# Redesigning a minibinder against a DUF4145 domain-containing protein

The target is a DUF4145 domain-containing protein from Pseudomonadota.

Target sequence: MTKQFVNDRIIKRFDELISEGYDRWEVFKNDRTGIVKDIVGFTQWSTSCLNLLDKLSISTNRFVSQFEVWAIGGPGRQVNIGAALGVLKSARHEYSCGLAIEYQLSISATVFSGLLDEAAYLLQKGYIRAAAVLLGAALEEGLKARARAVPIVLSPRDTLSPVIVKLKSPEVGLLTEFEAKRLEAIARLRNDAAHGGEFTYQKEVVETAIQEVEATLGRLLSAA

Starting binder sequence: MDELFEKHFNEFVDDPNDKEARKFVYDYFSKTYNYLDKYGGATESLLRKVALAYVTAYKEKKQ

The predicted pose of the binder on its target:
């Protein structure tokens, strides 16, 4: 499985600009006279860096201001390519960490929306038990995907109920008590579907459960 | 859903390391759901649960 991301181009752009700064260090740095040997090249480079930093969706972003301190300078302050590169590398790291989480949640939302559409299709075809099983799979793995984006401990063996409890805990607070109770009821429905014996849930009950899971996962797996 | 599909899906649920069954399941989902492989895909755990849903549908049809 490849994790080819739309954001790969942004990460590559960071790497290109960082590499250029190091490759051209001797002509971008202040010399002993306080002069940048290639001021045109340096200005192009710093403008490209600022354009990249300006376009990023980083919630609180001091990187533009910090980069300007070292790449443009000011009264009594010389440019410092080492410090400017430090800011750029820090921005890359923060963007990569935040973007990786945001991208992972976005991909999960797409995957689980597709699985819930398939559950609805199975339900339309009269496969009520199968729809409930697929619904439970989407819910369990969707909640686990969200849980991995917060600092809580998941056991590989955690099933749906332990994950719900962890997500509603006061420390995490991603599920309300009401939402958790609704999801626990859906967990019971899924367990009944997965076990042999009589499955007496009406189609409409499973249809409502699909809609509830879709709404909850849509909220949990959207970034922001 | 045919007998070959059920055979391979049951084998995958029983042993996800069975190379033939694993290939068949992954090829089926890659073809059918396109986005599961393309967009960062399901974990093996998710694929096992999805395979269980389809085996359940097959058993419902036969009964």
């Amino acid at each position: 499985m490849t994790k080819q991301f739309v954001n790969d181009r942004i990460i590559k752009r960071f790497d290109e600009l960082i590499s250029e700064g190091y490759d051209r260090w001797e002509v971008f740095k202040n010399d002993r006279t306080g002069i940048v040997k290639d001021i045109v090249g340096f200005t192009q480079w710093s403008t490209s860096c600022l354009n990249l930093l300006d376009k990023l969706s980083i919630s609180t972003n001091r990187f533009v201001s910090q980069f300007e301190v070292w790449a443009i300078g000011g009264p009594g302050r010389q440019v410092n390519i080492g410090a400017a590169l430090g800011v750029l590398k820090s921005a890359r790291h923060e963007y990569s960490c935040g973007l990786a989480i945001e991208y992972q949640l976005s991909i999960s939302a797409t995957v689980f929306s597709g699985l819930l559409d398939e559950a609805a299709y199975l339900l339309q075809k009269g496969y009520i038990r199968a729809a409930a099983v697929l619904l439970g799979a989407a819910l369990e793995e969707g909640l686990k995907a969200r849980a991995r984006a917060v600092p809580i401990v998941l056991s590989p063996r955690d099933t749906l109920s332990p994950v719900i409890v962890k997500l509603k805990s006061p420390e995490v607070g991603l599920l309300t008590e009401f939402e958790a109770k609704r999801l626990e009821a859906i967990a019971r429905l899924r367990n009944d579907a997965a076990h042999g014996g009589e499955f007496t849930y009406q189609k409409e009950v499973v249809e409502t459960a699909i809609q509830e899971v879709e709404a909850t996962l849509g909220r949990l797996l959207s970034a922001a | 859903m045919d007998e070959l599909f059920e055979k391979h899906f049951n084998e995958f649920v029983d042993d996800p390391n069975d190379k033939e069954a694993r290939k068949f399941v992954y090829d089926y989902f890659s073809k059918t759901y396109n986005y599961l492989d393309k967009y960062g895909g399901a974990t093996e755990s998710l694929l096992r649960k999805v395979a269980l849903a389809y085996v359940t549908a097959y058993k419902e049809k036969k009964q």

Every structure and binding outcome here is a computed prediction, with nothing measured in the lab.

## Y35F, G41Y, Y58F and K61L

Would Y35F, G41Y, Y58F and K61L hurt the binder's predicted grip on the target? No, they would improve it greatly, and this candidate becomes the incumbent.

The starting design has no reliable placement on the target. Now the binder's loop residue Tyr41 hydrogen-bonds to target Ser108 and rests against Ser108, Val111 and Phe112. Binder Phe35, in helix 2, covers target Val111 and Gly114. In the binder's helix 3, Leu61 meets target Tyr127, while Phe58 makes no lasting contact. Added nonpolar surface probably helps, though no single change can take the credit.

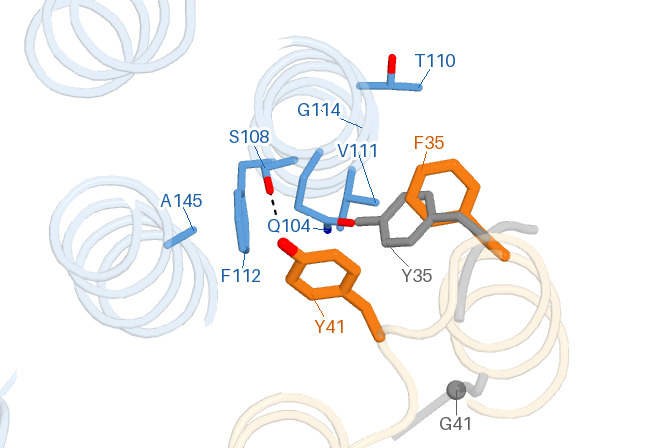
Y35F and G41Y near target Ser108, Val111 and Phe112, with the old binder laid onto the new pose, old side chains gray, new ones orange and target residues blue. Dashes in these pictures mark polar contacts in a single prediction; some don't hold up in repeat predictions, and the text doesn't count them.

## T32G

Where does the T32G candidate stand relative to the incumbent? Far behind in predicted binding, so the change is dropped.

Binder Thr32 only grazes target Leu115 and Glu118, and glycine loses even that. Elsewhere, binder Leu36 leaves target Leu115, binder Tyr39 leaves target Thr110, and binder Tyr54 loses its hydrogen bond to target Glu118, although binder Val50 settles against target Leu134. Flexible glycine may loosen helix 2, which would explain such scattered effects.

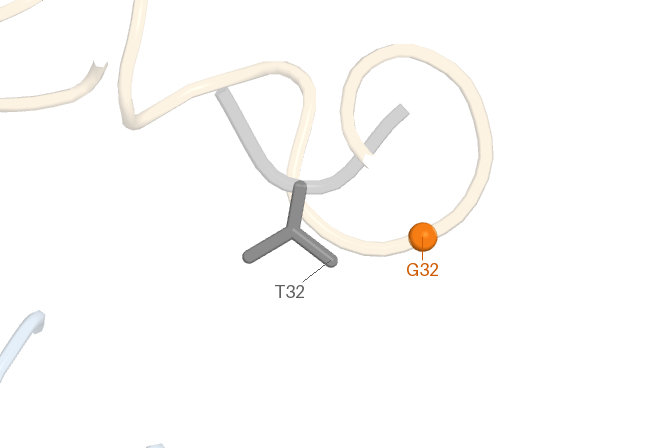
T32G, with the old binder laid onto the new pose and no target residue close enough to draw.

## E6N, F35Y, T43S and L61A

If we introduce E6N, F35Y, T43S and L61A, should we expect the binder to improve? No, expect a steep decline, which leaves the incumbent in place.

Binder Tyr35 keeps target Val111 but loses Gly114, and the smaller binder Ala61 still reaches target Tyr127. On the binder, position 6 stays off the interface, while loop residue Ser43 now brushes target Glu141. Packing elsewhere is lost at target Thr110, Leu115 and Glu118 and gained at Leu134, suggesting a shifted fit that cannot be traced to one change.

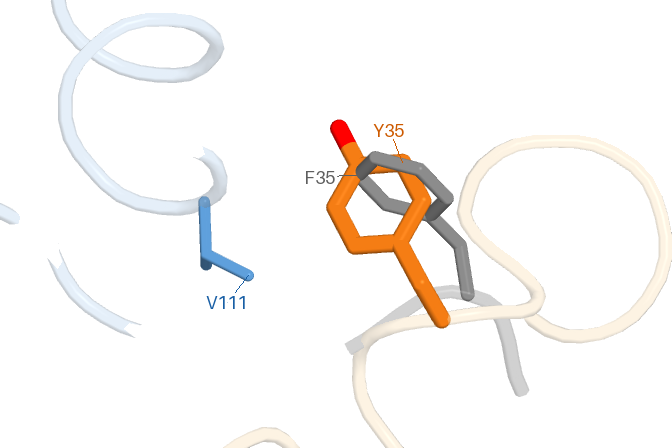
F35Y beside target Val111, with the old binder laid onto the new pose.

## F35Y, L36Q, V50I and A53K

Is predicted binding impaired by F35Y, L36Q, V50I and A53K? Yes, severely, and none is kept.

The candidate has no dependable bound position. In the incumbent, binder Phe35 and Leu36 cover target Val111, Gly114 and Leu115, binder Ala53 sits against target Val133 and Leu134, and binder Val50 skims that same leucine. A long, charged lysine and a polar glutamine plausibly suit these greasy surfaces poorly.

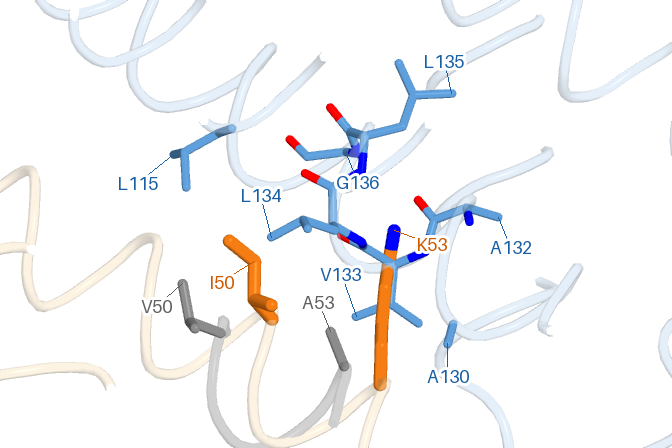
A53K and V50I laid onto the earlier pose, near target Leu115, Val133 and Leu134.

## F24M, L46A, K49S and L52F

Do F24M, L46A, K49S and L52F make this a better binder? No, the prediction is a much worse one, so the incumbent stays.

Binder Lys49 forms salt bridges with target Glu140 and Glu141, which serine cannot replace. Shortening binder Leu46 to alanine gives up target Leu115, and binder Met24 loses a faint touch on target Tyr127. Binder Phe52 keeps target Val133 and adds Ala194, but this apparently cannot offset the lost charge pairing and packing.

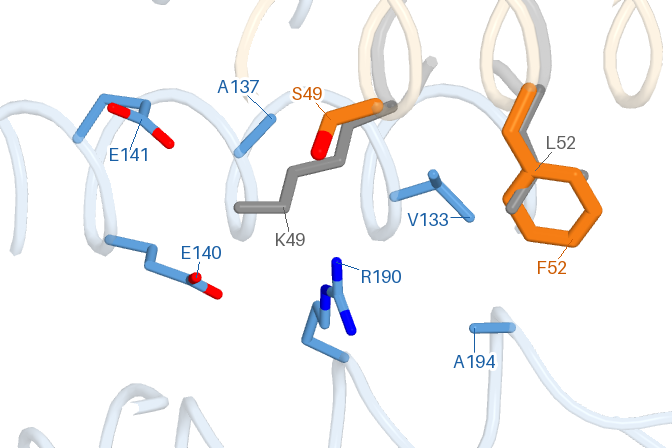
K49S and L52F with target Val133, Glu140, Glu141 and Ala194.

## F35R, Y39M, L46A and A53E

Does the candidate with F35R, Y39M, L46A and A53E lose affinity? Yes, much of its predicted affinity is lost, and it is set aside.

No convincing complex emerges. In the incumbent, the rings of binder Phe35 and Tyr39 lie along target Ile107, Thr110, Val111 and Gly114. The changes remove both rings, shorten binder Leu46, and point a charge toward target Val133 and Leu134. Any of these could undermine nonpolar packing.

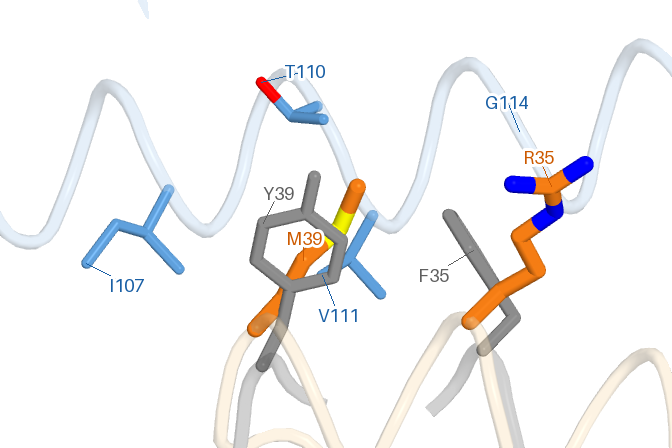
F35R and Y39M laid onto the earlier pose, beside target Ile107, Thr110, Val111 and Gly114.

## L46F

Would L46F hurt the binder's grip on the target? Yes, it would sharply weaken predicted binding, so leucine stays.

Binder Leu46, in helix 3, lies against target Leu115 and Glu141. Phenylalanine keeps both and adds Ala137, and other binder residues gain packing on target Val133, Leu134 and Glu141. Yet the binder's helix 2 loses its hold on target Thr110, Gly114 and Leu115. The larger ring may act as a wedge, gaining contacts in one place at the cost of fit in another.

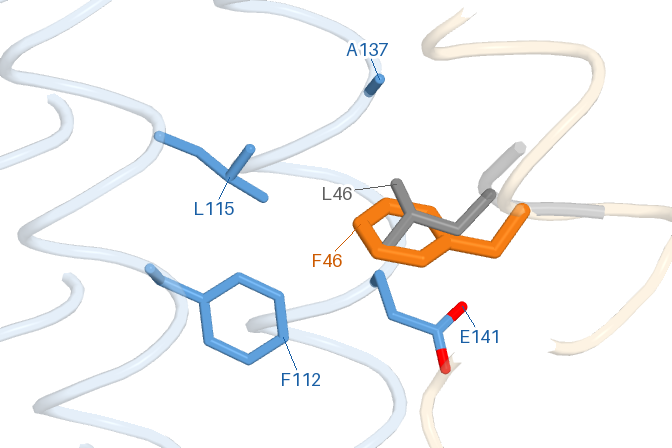
L46F among target Phe112, Leu115, Ala137 and Glu141.

## D2E

Where does the D2E candidate stand relative to the incumbent? Ahead in predicted binding, so it takes over, carrying Y35F, G41Y, Y58F and K61L with it.

Binder position 2 lies in helix 1, and neither aspartate nor glutamate there touches the target consistently. The contacts do not explain the gain. Glutamate generally suits helices better, so an effect on the binder's own fold is possible.

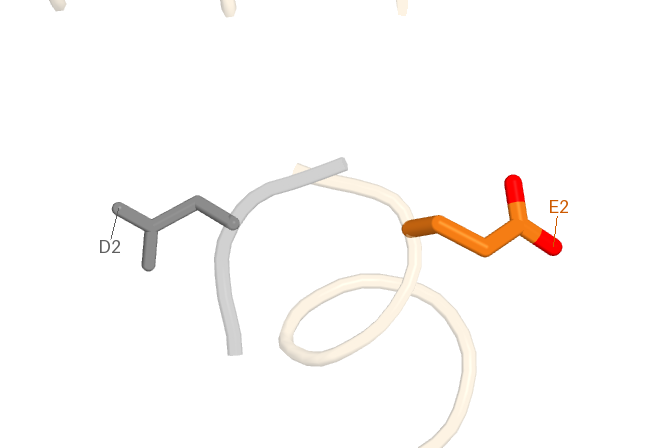
D2E, with the old binder laid onto the new pose and no target residue near enough to show.

## Y39W, K49A, A53E and E60W

If we introduce Y39W, K49A, A53E and E60W, should we expect improvement? No, expect a large decline, and the incumbent remains.

The binder can no longer be placed with confidence. Its Glu60 had hydrogen-bonded to the backbone of target Ile128, Arg129 and Ala130, an acceptor role that tryptophan cannot fill. The candidate also removes the salt bridges of binder Lys49, enlarges the ring facing target Ile107, and brings a charge toward target Val133, so several causes are plausible.

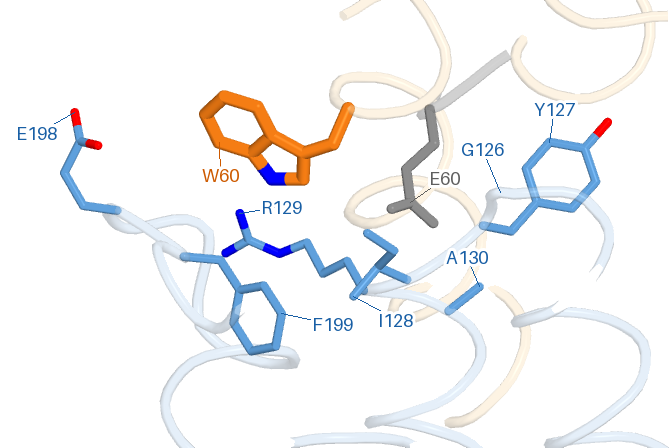
E60W laid onto the earlier pose, near target Tyr127, Ile128, Arg129 and Ala130.

## K49R, Y54L, A57Y and E60D

Is modelled binding impaired by K49R, Y54L, A57Y and E60D? Yes, heavily, and the changes are discarded.

No trustworthy pose remains, even though K49R and E60D preserve charge. Leucine cannot reproduce the hydrogen bond from binder Tyr54 to target Glu118, and a tyrosine replacing binder Ala57 may crowd target Tyr127. The charge-preserving swaps alter reach, so they may contribute too.

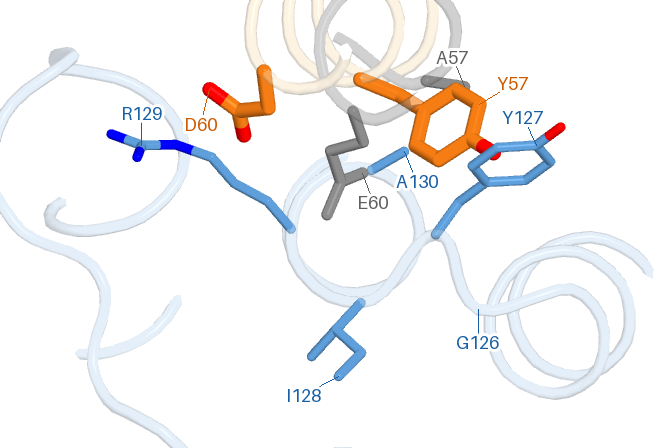
A57Y and E60D laid onto the earlier pose, beside target Tyr127, Arg129 and Ala130.

## L36I, L46E, V50A and E60D

Do L36I, L46E, V50A and E60D make this a better binder? No, a far worse one by prediction, so the incumbent holds.

The candidate's placement is uncertain. Binder Leu36 and Leu46 both lean on target Leu115 in the incumbent, and a glutamate at binder position 46 would face that nonpolar residue as well as the like charge of target Glu141. The shorter binder Asp60 might also miss the target backbone, while V50A trims a side chain that only skims target Leu134.

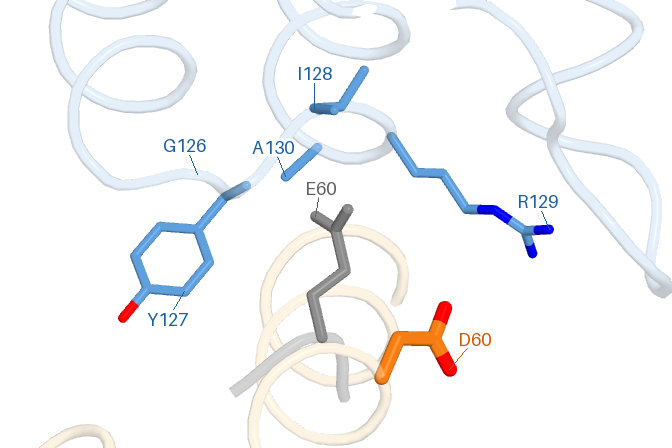
E60D with target Tyr127, Ile128, Arg129 and Ala130.

## F35I, L36K, V50K and L52V

Does the candidate with F35I, L36K, V50K and L52V lose affinity? Yes, computed affinity falls steeply, and nothing is carried forward.

No reliable complex forms in the prediction. The new lysines replace binder side chains facing target Leu115 and Leu134, where burying charge is probably costly. Isoleucine and valine also reshape the surfaces that met target Val111 and Val133, and both branch close to the backbone, which can be awkward in a helix.

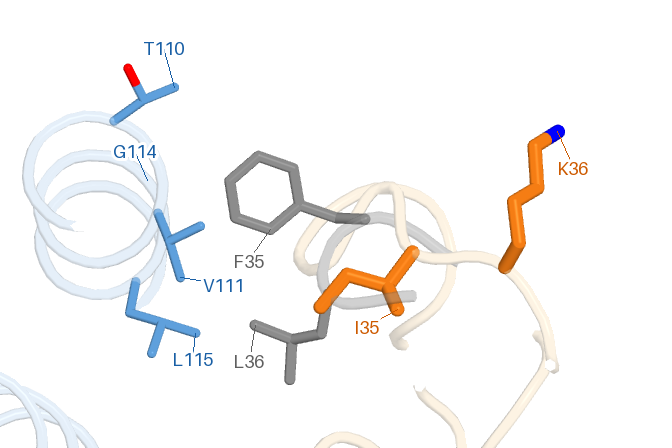
F35I and L36K laid onto the earlier pose, near target Val111, Gly114 and Leu115.

## L36D, S45K, K49Y and L52F

Would L36D, S45K, K49Y and L52F hurt the binder's grip? Yes, they would greatly weaken modelled binding, so the incumbent is retained.

This candidate finds no clear seat on the target. In the incumbent, binder Ser45 hydrogen-bonds to target Glu141, and binder Lys49 pairs with target Glu140 and Glu141. Moving the lysine a helical turn away may spoil that arrangement. Aspartate facing target Leu115 is another suspect, and the effect of a larger ring at target Val133 cannot be separated out.

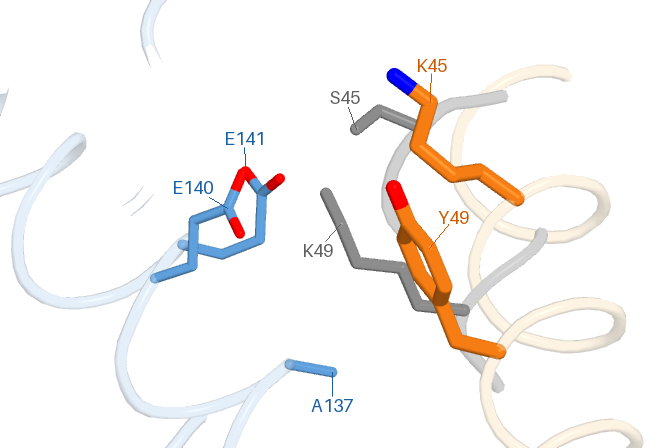
K49Y and S45K laid onto the earlier pose, beside target Ala137, Glu140 and Glu141.

## F24A, Y28D, K49I and T56I

Where do F24A, Y28D, K49I and T56I leave the candidate relative to the incumbent? Far behind in predicted binding, and it is dropped.

Binder Ile49 still rests on target Ala137 but forms no salt bridges. Binder Ala24 loses target Tyr127, and binder Asp28 trades packing on target Leu122 for a glancing touch on Lys125. Binder Ile56 preserves contact with target Arg129 and Ala130, while binder Leu46 slips off target Leu115. Lost aromatic packing and lost charge pairing could both matter.

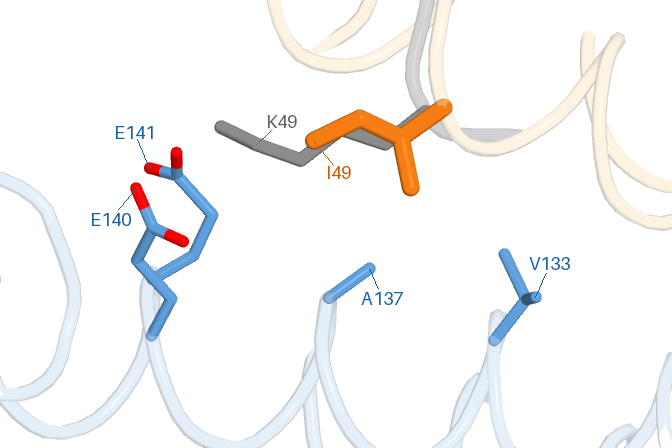
K49I with target Val133, Ala137, Glu140 and Glu141.

## F35Y, S45D, A51F and L61M

If we introduce F35Y, S45D, A51F and L61M, should we expect the binder to improve? No, expect no meaningful difference, so the incumbent stays.

Binder Tyr35 keeps target Val111 and Gly114 and adds a hydrogen bond to the backbone of Thr110. Binder Asp45 loses serine's hydrogen bond to target Glu141, binder Met61 still meets target Tyr127, and binder position 51 remains off the interface. Gains and losses may cancel, but the result cautions against blaming F35Y for the earlier declines.

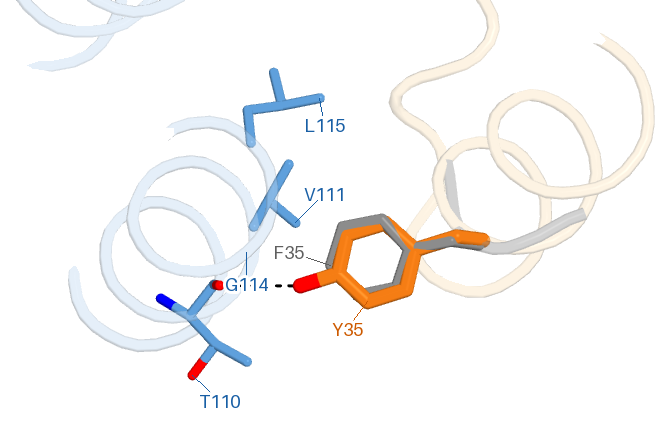
F35Y beside target Thr110, Val111, Gly114 and Leu115.

## L46Q

Is predicted binding impaired by L46Q? Yes, profoundly, and leucine is kept.

This change alone leaves the binder without a credible pose. Glutamine is close to leucine in size, but it brings a polar amide to where binder Leu46 fits against target Leu115 and Glu141. Together with L46F, this suggests that the site needs both nonpolar character and a particular shape.

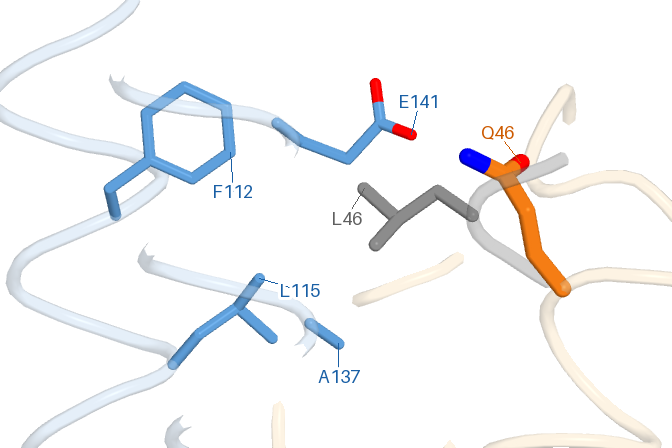
L46Q laid onto the earlier pose, among target Phe112, Leu115, Ala137 and Glu141.

## Y28T, Y39F, L46W and L52P

Do Y28T, Y39F, L46W and L52P make this a better binder? No, it is predicted to be much worse, leaving the incumbent unchanged.

Binder Trp46 adds target Phe112, and binder Phe39 keeps tyrosine's contacts. However, binder positions 28 and 54 both lose target Leu122, and binder Pro52 hardly reaches target Val133. Packing elsewhere is lost at target Ser108 and Ala137 and gained at Glu141. Proline may distort helix 3, and tryptophan may be too bulky.

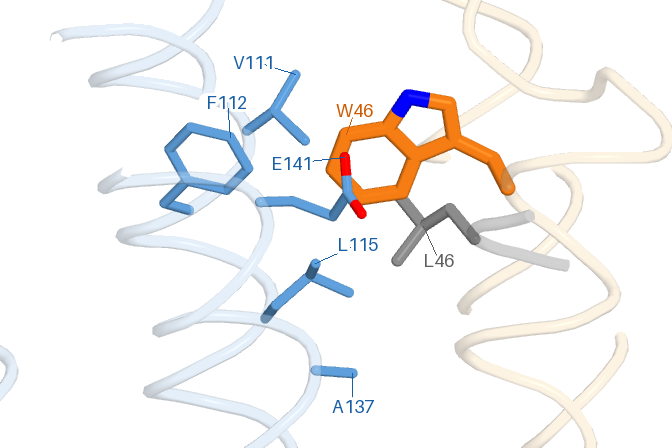
L46W with target Phe112, Leu115, Ala137 and Glu141.

## Y41S

Does the Y41S candidate lose affinity for the target? Yes, predicted affinity drops sharply, so tyrosine stays.

With serine in this loop position, the binder has no well-defined placement. Binder Tyr41 hydrogen-bonds to target Ser108 and lies against Ser108, Val111 and Phe112. Serine also carries a hydroxyl, so the ring's reach and packing surface are probably what is missed.

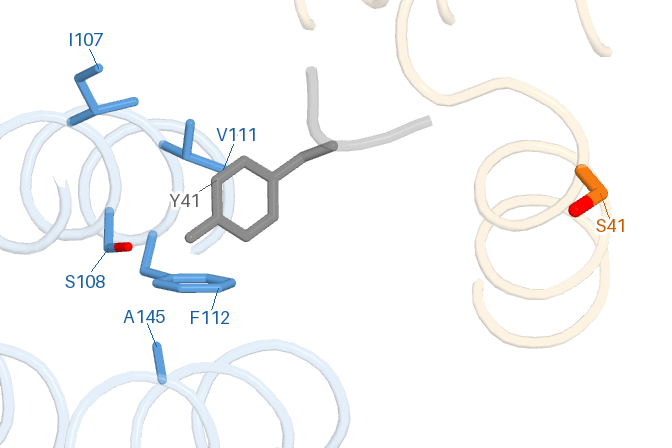
Y41S laid onto the earlier pose, near target Ser108, Val111 and Phe112.

## What this target wants from a binder

The best design carries D2E, Y35F, G41Y, Y58F and K61L, and is predicted to bind far better than the start.

Final binder sequence: MEELFEKHFNEFVDDPNDKEARKFVYDYFSKTYNFLDKYGYATESLLRKVALAYVTAFKELKQ

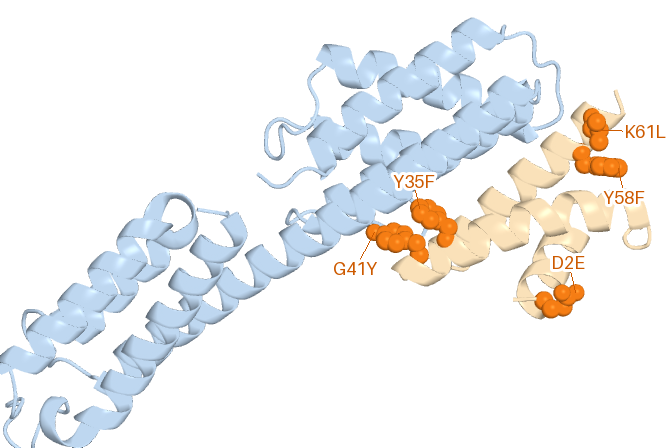
The whole final complex, with the target pale blue, the binder pale orange and side chains that differ from the start as orange spheres.

The predictions favor a closely fitted, mostly nonpolar face across the binder's helices 2 and 3 and the loop between them. Single changes give the clearest evidence. On the binder, they favor tyrosine over serine at 41, leucine over phenylalanine or glutamine at 46, threonine over glycine at 32 and, away from the interface, glutamate over aspartate at 2.

The other preferences rest on contacts and grouped changes, so they are less certain. They point to aromatic rings at binder positions 35 and 39 over target Val111, and at 24, 28 and 54 along target Glu118, Leu122 and Tyr127. Nonpolar side chains suit binder positions 36, 52 and 61, and small ones suit 53 and 57. The favored polar anchors are binder Lys49 against target Glu140 and Glu141, and binder Glu60 against the target backbone from Ile128 to Ala130.

The predictions argue against charges facing target Val111, Leu115, Val133 or Leu134, against glycine or proline within the contacting helices, and against extra bulk at binder position 46, even when it adds contacts.